Designing a helical minibinder against a bacterial macro domain

This site posed a mixed chemical problem. It combined exposed tryptophans and aliphatic side chains, which invite nonpolar cover, with lysines, arginines and a glutamate, whose charges need partners or access to water. A binder had to accommodate both along a surface made of helices and loops. The target was a macro domain-containing protein from the Terrabacteria group, and the starting binder had 77 residues arranged in three helices.

Target sequence: MIIYTKNNLFKSPAKVLVNTVNTVGVMGKGIALEFKRLYPDMFHQYQRYCENGQLSIGKLWLYKSPTKWILNFPTKQDWRNKSKIEYLEAGLKKFVENYQRLGITSISFPELGAGNGGLDWNKEVRPLMERYLSKLPIRIYIHLYSKKNPKAEFMSIKETQTWLNSQPDL

Starting binder: MTEEEARADVAELGGLLDRMVALIKRYDDISPIEIRAAEEAFEDAKRIDDPRETLSKFWDVVGLIRNLVADAQRRRQ

Predicted complex (target, then binder):
Amino acid sequence: MIIYTKNNLFKSPAKVLVNTVNTVGVMGKGIALEFKRLYPDMFHQYQRYCENGQLSIGKLWLYKSPTKWILNFPTKQDWRNKSKIEYLEAGLKKFVENYQRLGITSISFPELGAGNGGLDWNKEVRPLMERYLSKLPIRIYIHLYSKKNPKAEFMSIKETQTWLNSQPDL
Amino acid sequence: MTEEEARADVAELGGLLDRMVALIKRYDDISPIEIRAAEEAFEDAKRIDDPRETLSKFWDVVGLIRNLVADAQRRRQ
């Protein structure tokens, strides 16, 4: 059963949280950056997997902490690139095949591949996620991104120079 | 923005990005993968023919570097 929510993914009651990742070892924006900040040991292991070629599109990695499990779900190959619907489908197929064996009984998804990934949530991603997830006998939350300020804060070249000049010597 | 304006901004921001890449290399706890990601994105953006697209990619690299520095500074507190 799918429950749509606008609540923060990191405050979800689900045992498992989905982290959207690339396969080159960067958690640099969005929810991935927050996962890096909250789970530094997970981030270091993720980088080792990427260096060794052990994480790829269609392979999921479940990290278990004492409080939350994190399902690392590749949605891009490189952090600079856009996501593709077939990347999401490959990961969703793997999830459906393995969730029961992994002991997953509740899970929270972000909007896979939307936002920074560049896919259209309503036309592309939502129909795909519902096709794979709607009939699963587990609690599934989908956390809708609410962009209250659609324009990111502007940084001018002057502001960038000022920021750089303020950085400490190391 | 005009193509001419974009080329001027590319030149100026490119100079700042050279310094920003040097900055992250001074942090012992910013990983080689993260440094390489910034470097490769910067170099690949410089090869783009359209200066407006180059500028857009330059701003992505600025964002990554600022986040890397902020995380490193948080860890040092």
């Amino acid at each position: 059963m799918i429950i749509y929510t606008k609540n923060n993914l990191f405050k979800s009651p689900a045992k498992v949280l989905v982290n959207t990742v690339n396969t080159v070892g960067v958690m640099g924006k969005g929810i991935a950056l927050e996962f890096k900040r909250l789970y530094p040991d997970m981030f270091h292991q993720y980088q080792r997997y990427c260096e060794n070629g052990q994480l790829s599109i269609g392979k999921l990695w479940l990290y278990k902490s004492p409080t939350k499990w994190i399902l690392n779900f590749p949605t891009k190959q490189d952090w600079r690139n856009k996501s593709k619907i077939e990347y999401l489908e490959a990961g969703l197929k793997k999830f459906v095949e393995n969730y029961q064996r992994l002991g997953i009984t509740s899970i929270s998804f972000p909007e896979l591949g939307a936002g920074n990934g560049g896919l259209d949530w309503n036309k592309e991603v939502r129909p795909l996620m519902e096709r794979y997830l709607s009939k699963l006998p587990i609690r599934i939350y989908i956390h809708l991104y609410s962009k209250k300020n659609p324009k990111a804060e502007f940084m001018s070249i002057k502001e960038t120079q000022t920021w750089l000049n303020s950085q400490p010597d190391l | 923005m005009t193509e001419e304006e974009a080329r001027a901004d590319v030149a100026e921001l490119g100079g700042l990005l050279d310094r920003m890449v040097a900055l992250i290399k001074r942090y012992d706890d910013i990983s080689p993968i993260e440094i390489r990601a910034a470097e490769e994105a910067f170099e690949d953006a410089k090869r783009i023919d359209d200066p407006r697209e180059t500028l857009s990619k330059f701003w992505d690299v600025v964002g990554l570097i600022r986040n890397l520095v902020a995380d490193a500074q948080r860890r040092r507190q």

All structures and binding outcomes here were computational predictions, and none was measured. Each round made swaps in the parent sequence, the best design up to that point, and was judged against it.

Round 1. M20W and R74W were made together. M20, in binder helix 1, had rested against target W163 and L164, while R74, in helix 3, lay against the like-charged target R37. The variant was predicted to bind far worse. It could not be placed reliably on the target, so its contacts were unknown. Either bulky ring might have disrupted the fit, and neither was kept.

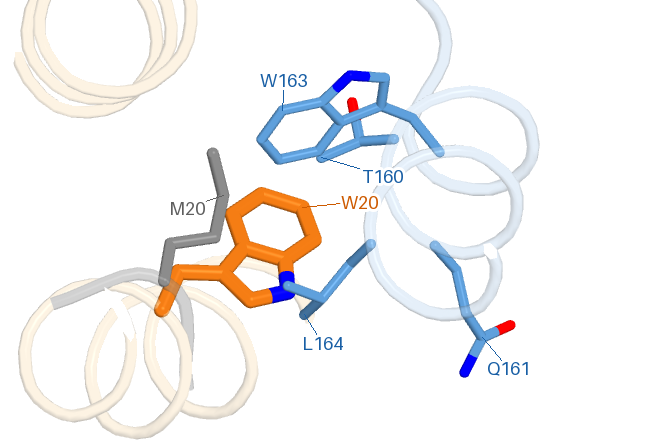
M20W, with the variant laid onto the earlier pose near target T160, Q161, W163 and L164, showing the old side chain in gray, the new one in orange and target residues in blue. The close-ups each come from a single predicted structure, whose polar contacts are dashed; the text follows the consensus of the predictions, so the two can differ.

Round 2. A70E replaced a helix 3 alanine that had no lasting contact with the target. Predicted binding was better, and this became the parent sequence. E70 formed a hydrogen bond with target W163, presumably accepting it from the indole NH, and binder R74 no longer pressed against target R37. The likely benefit was a polar partner for a ring already surrounded by binder side chains.

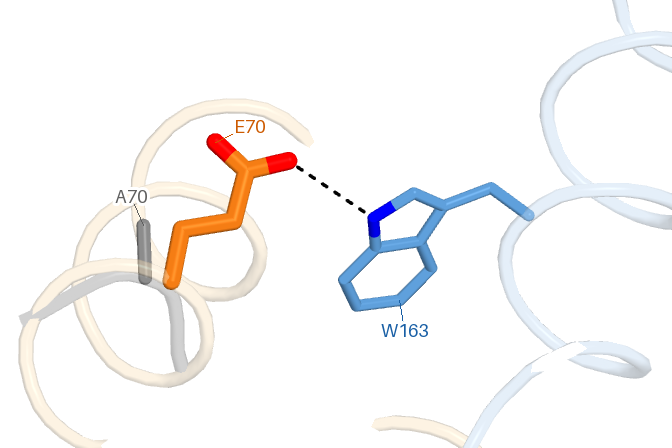
A70E beside target W163.

Round 3. A41W enlarged a helix 2 residue that sat against target W79 and R80. This design was predicted to bind worse and was dropped. W41 kept those neighbours and reached target K29, and binder E40 gained a salt bridge to R80. However, binder N67 lost its hydrogen bond to the target G28 backbone, and binder D71 its salt bridge to target K36. The ring may have wedged helix 3 away.

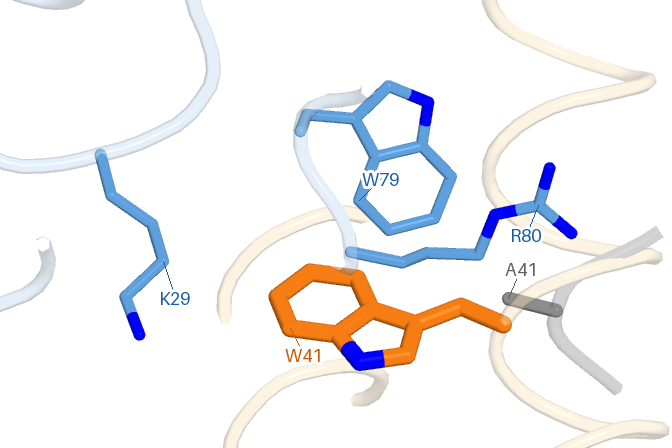
A41W with target K29, W79 and R80.

Round 4. Q73N shortened a helix 3 amide that hydrogen-bonded to target Q167. Predicted binding was about the same, so the parent stood. N73 preserved the bond and touched target P168, while binder V69 gained contact with Q167 and binder L23 lost contact with target W163. Either amide length apparently served.

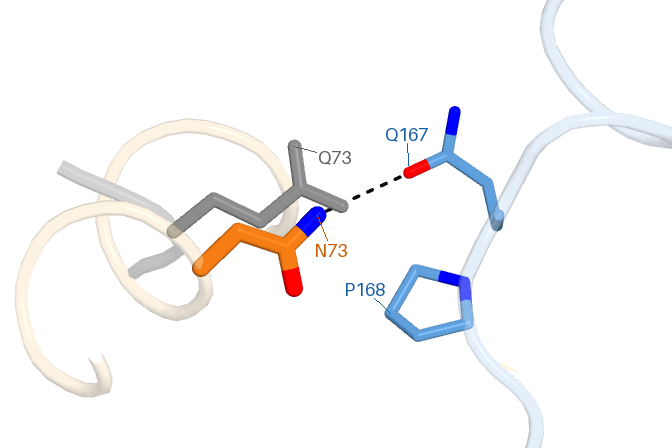
Q73N near target Q167 and P168.

Round 5. R19K altered a helix 1 arginine that lay along target L164 and hydrogen-bonded to N165. The swap made little difference to predicted binding and was not adopted. Lysine still covered L164 but lacked the hydrogen bond, which suggested that this bond contributed little.

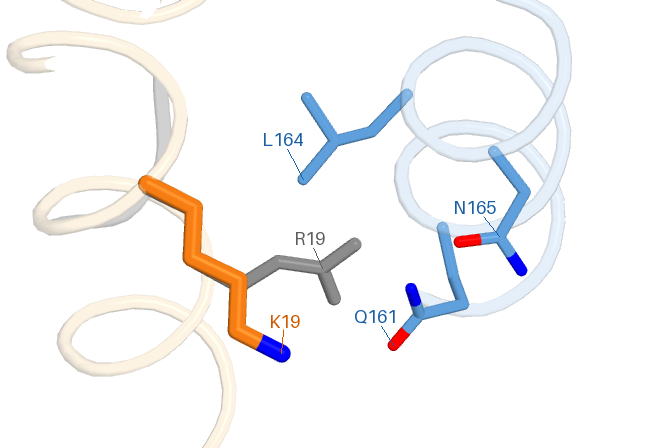
R19K with target Q161, L164 and N165.

Round 6. R66K was made in helix 3, where the arginine leaned on target M155 and W163. The variant was predicted to bind about as well as the parent, which was retained. K66 touched the same residues, probably because lysine also offers a long hydrocarbon stem with a charged tip.

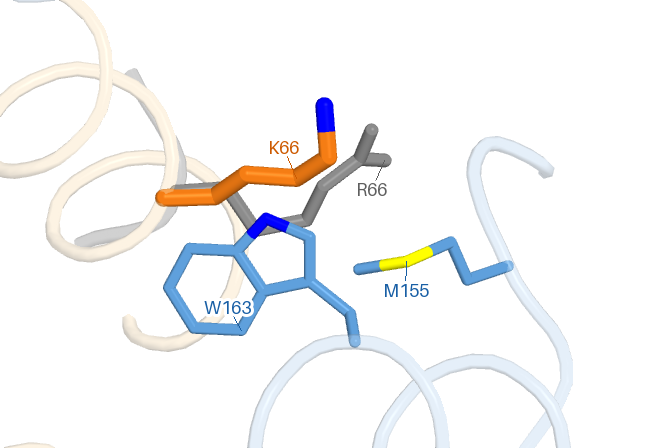
R66K against target M155 and W163.

Round 7. R26D was paired with D44L. At the end of binder helix 1, R26 had only grazed target P168 and L170; in helix 2, D44 had formed a salt bridge with target R80. Together they were predicted to bind far worse and were discarded. D26 contacted L170, and L44 merely brushed R80. Loss of the salt bridge was a plausible cause, although neither swap was tested alone.

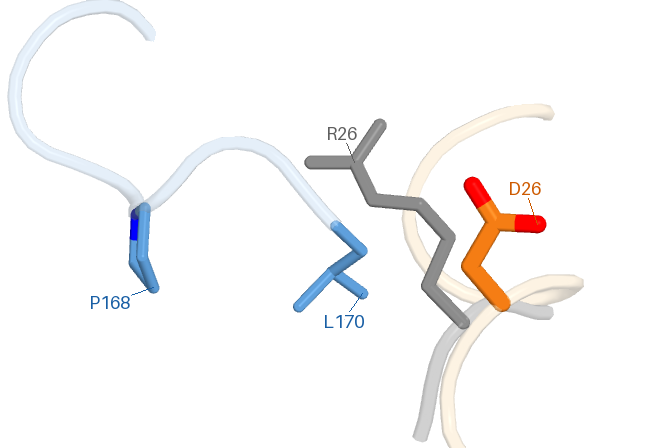
R26D near target P168 and L170.

Round 8. I33R put a charge in helix 2, where isoleucine had nestled against target G25, Q47 and E51. Predicted binding was far worse, and the isoleucine stayed. R33 hydrogen-bonded to the target V24 backbone and touched V24, G25 and E51, but not Q47; binder E40 also paired with target R80. These new polar contacts apparently could not replace the fit of a compact, branched side chain.

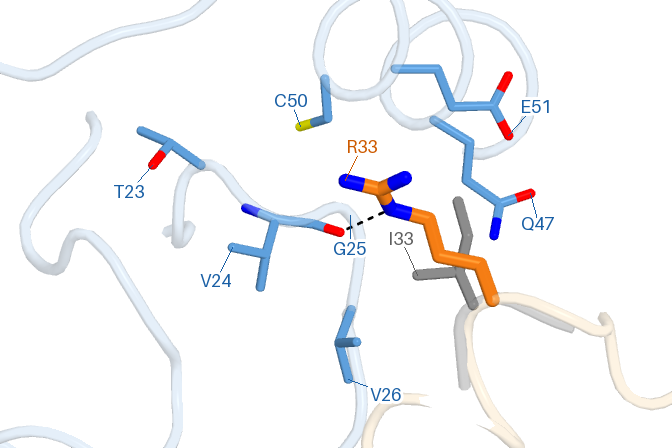
I33R among target V24, G25, Q47 and E51.

Round 9. E34V removed a helix 2 glutamate that formed a salt bridge with target K36 and lay against F43. The design was predicted to bind far worse and was set aside. V34 found no stable partner, and the binder shifted. Its S31 lost a hydrogen bond to target Q47, and its I33 left target G25 and Q47. The glutamate's charge and reach had probably helped hold this whole region in place.

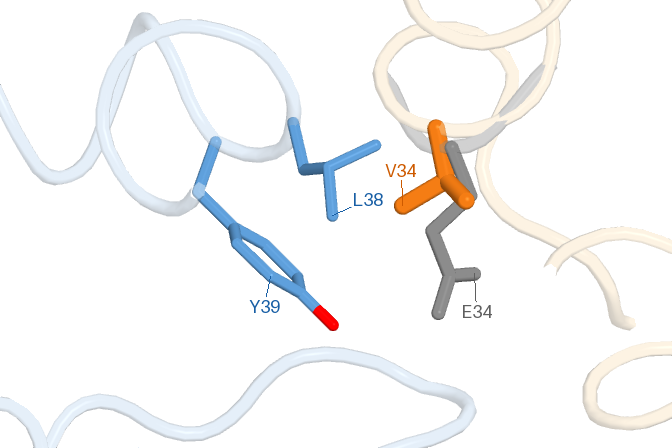
E34V, with the old binder laid onto the new pose and target L38 and Y39 drawn.

Round 10. E70Q neutralized the binder glutamate that hydrogen-bonded to target W163. With glutamine, the binder was predicted to bind worse, so E70 remained. Q70 lost that bond and only skimmed target R37. Since both alanine and glutamine fell short here, the charge seemed to matter, perhaps as a stronger hydrogen-bond acceptor or a counterweight to nearby R37.

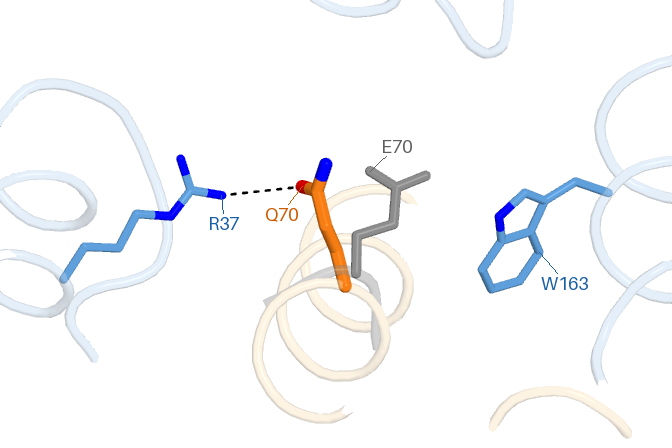
E70Q with target R37 and W163.

Round 11. I33A trimmed the binder isoleucine that met target G25, Q47 and E51. The prediction was for far worse binding, and the parent was kept. A33 made no consistent contact, and the binder moved, separating its S31 from target Q47 and its E34 from target K36 and F43. With arginine also unfavorable, this position appeared to need nonpolar bulk of a suitable shape.

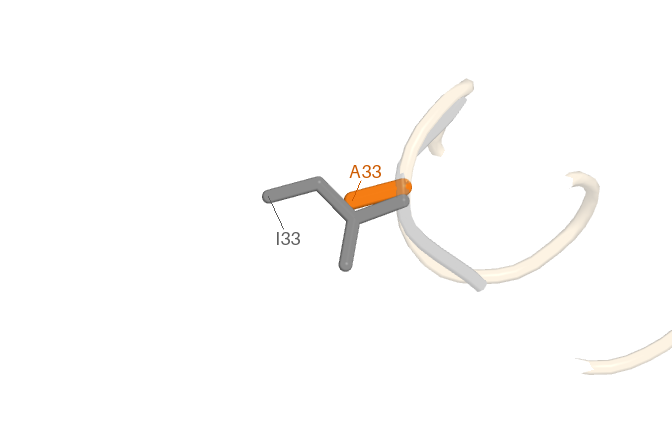
I33A, with the old binder laid onto the new pose and no target residue close enough to draw.

Round 12. L64A cut back the helix 3 leucine that rested on target W79. This variant was predicted to bind far worse and went no further. A64 left W79 and made only glancing contact with target G28. Binder S31 lost target Q47, and binder I33 lost both G25 and Q47, suggesting that leucine against the tryptophan had also steadied the seating of helix 2.

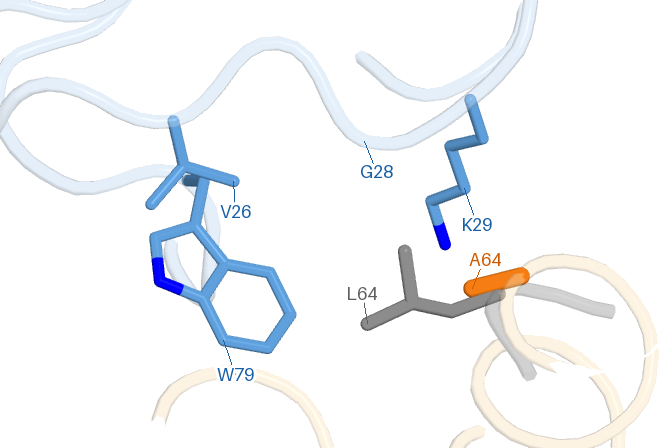
L64A with target V26, G28, K29 and W79.

Round 13. D49P changed a binder loop residue with no regular target contact. Predicted binding was essentially unchanged, and the swap was not carried forward. Proline likewise stayed clear of the target, and the loop seemed to tolerate its restricted backbone.

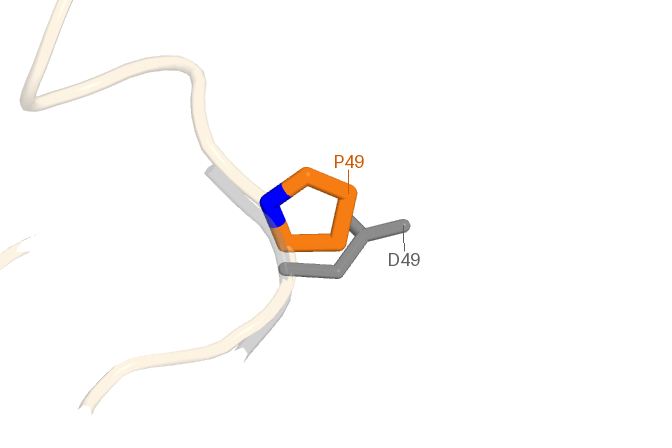
D49P, with no target residue close enough to draw.

Round 14. E3L and A41G were introduced together. E3, early in binder helix 1, had no persistent target contact, while A41 sat against target W79 and R80. The pair was predicted to bind better, and both swaps entered the parent sequence. L3 remained off the interface, and G41 touched W79 and R80 only lightly. Relief of crowding would fit the result with tryptophan at 41, but the contacts offered no clear explanation and neither swap could be credited alone.

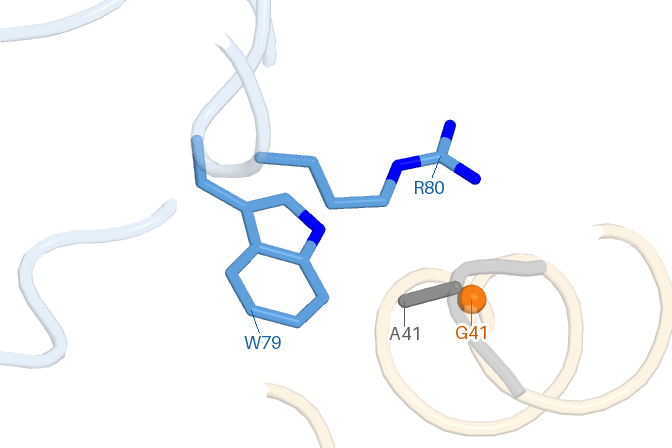
A41G beside target W79 and R80.

Round 15. E12V replaced a helix 1 glutamate lying against target I157. Binding was predicted to be much the same, leaving the parent in place. V12 kept the contact, while neighbouring binder L13 lost its own with I157, so any benefit from the nonpolar swap may have been offset.

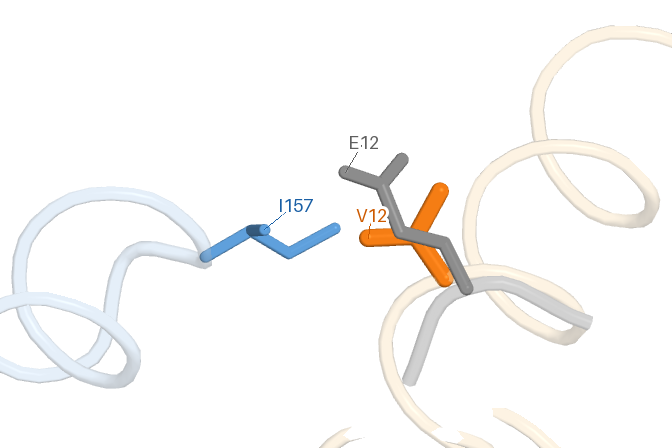
E12V against target I157.

Round 16. A37M was combined with R66L. Binder A37, in helix 2, had touched target W79, and binder R66 now lay against target F154 and W163. The combination was predicted to bind far worse and was rejected. M37 added contacts with target V24 and V26, and binder E40 paired with target R80. L66 kept W163 but lost F154, and binder E70 lost its hydrogen bond to W163. Crowding by methionine or leucine's shorter reach could each have been responsible.

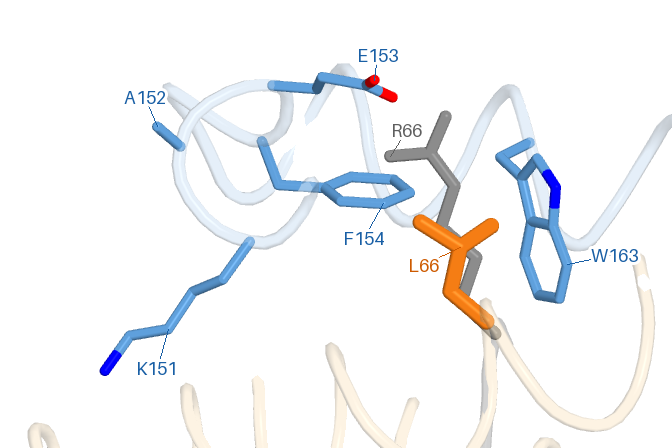
R66L with target K151, E153, F154 and W163.

Round 17. R26K accompanied W59Y. Binder R26 had been in faint contact with target L170, and W59, in helix 3, lay on target S156 and I157. Predicted binding stayed about level, and neither swap was kept. K26 settled against L170, Y59 added target F154 to the existing neighbours, and binder L13, M20 and V62 reached target T160. Both swaps preserved side-chain character, which probably explained the tolerance, but the extra contacts brought no evident gain.

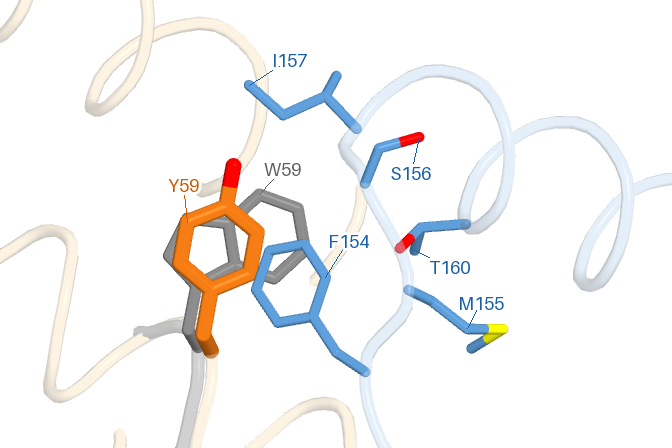
W59Y with target F154, S156, I157 and T160.

Round 18. I33R was tried in the updated parent, where binder I33 still met target G25, Q47 and E51. Once again it was predicted to bind far worse and was dropped. R33 hydrogen-bonded to the target V24 backbone and this time formed a salt bridge with E51, but lost G25 and Q47. Even a matching charge seemed a poor substitute for the isoleucine's fit.

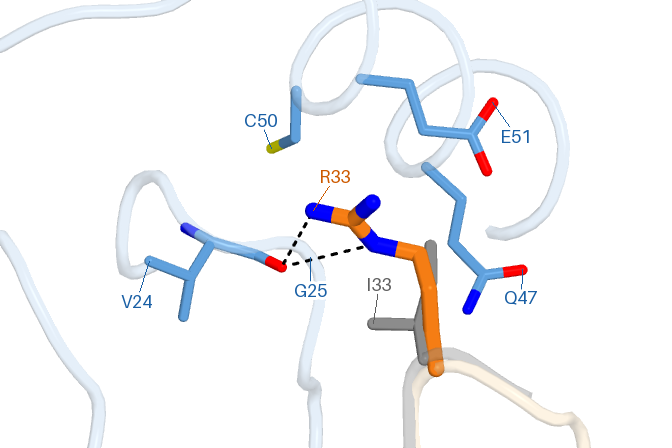
I33R among target V24, G25, Q47 and E51.

The best design came from round 14 and carried E3L, A41G and A70E. It had a confidently modelled interface and was predicted to bind far better than the starting binder.

Final binder: MTLEEARADVAELGGLLDRMVALIKRYDDISPIEIRAAEEGFEDAKRIDDPRETLSKFWDVVGLIRNLVEDAQRRRQ

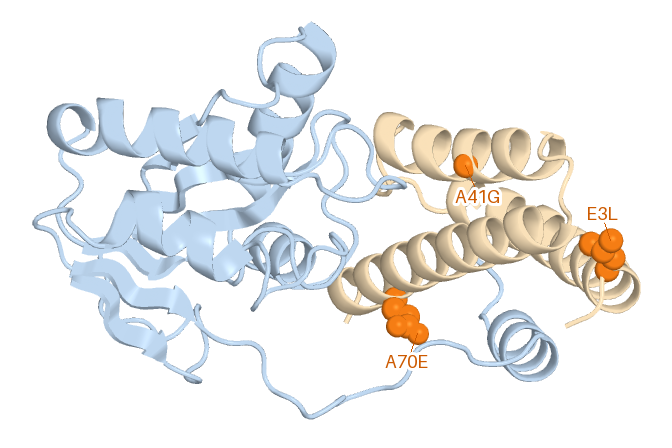
The final complex, with the target in pale blue, the binder in pale orange and side chains that differ from the start as orange spheres.

The predictions favored a binder that held several distinct patches of this target. Single swaps gave the clearest support to a branched nonpolar residue at binder 33 against target G25, Q47 and E51, a glutamate at 34 for target K36 and F43, a leucine at 64 on target W79, and a glutamate at 70 for target W163. Binder helix 1 supplied further nonpolar cover through L13, L16, M20 and L23 along the target's I157 to Q167 stretch, though these were never changed individually. Evidence for an acid at binder 44 opposite target R80, and for small residues at 37 and 41 beside target W79, came mostly from paired swaps and was less certain.

There was more latitude at binder 12, 19, 49, 66 and 73, and tyrosine at 59 was tolerated alongside lysine at 26. The predictions argued against shrinking binder 33 or 64, placing arginine at 33, removing the acids at 34 or 70, and putting a large ring at 41. Throughout, they favored preserving the fit of these anchors over adding contacts at their expense.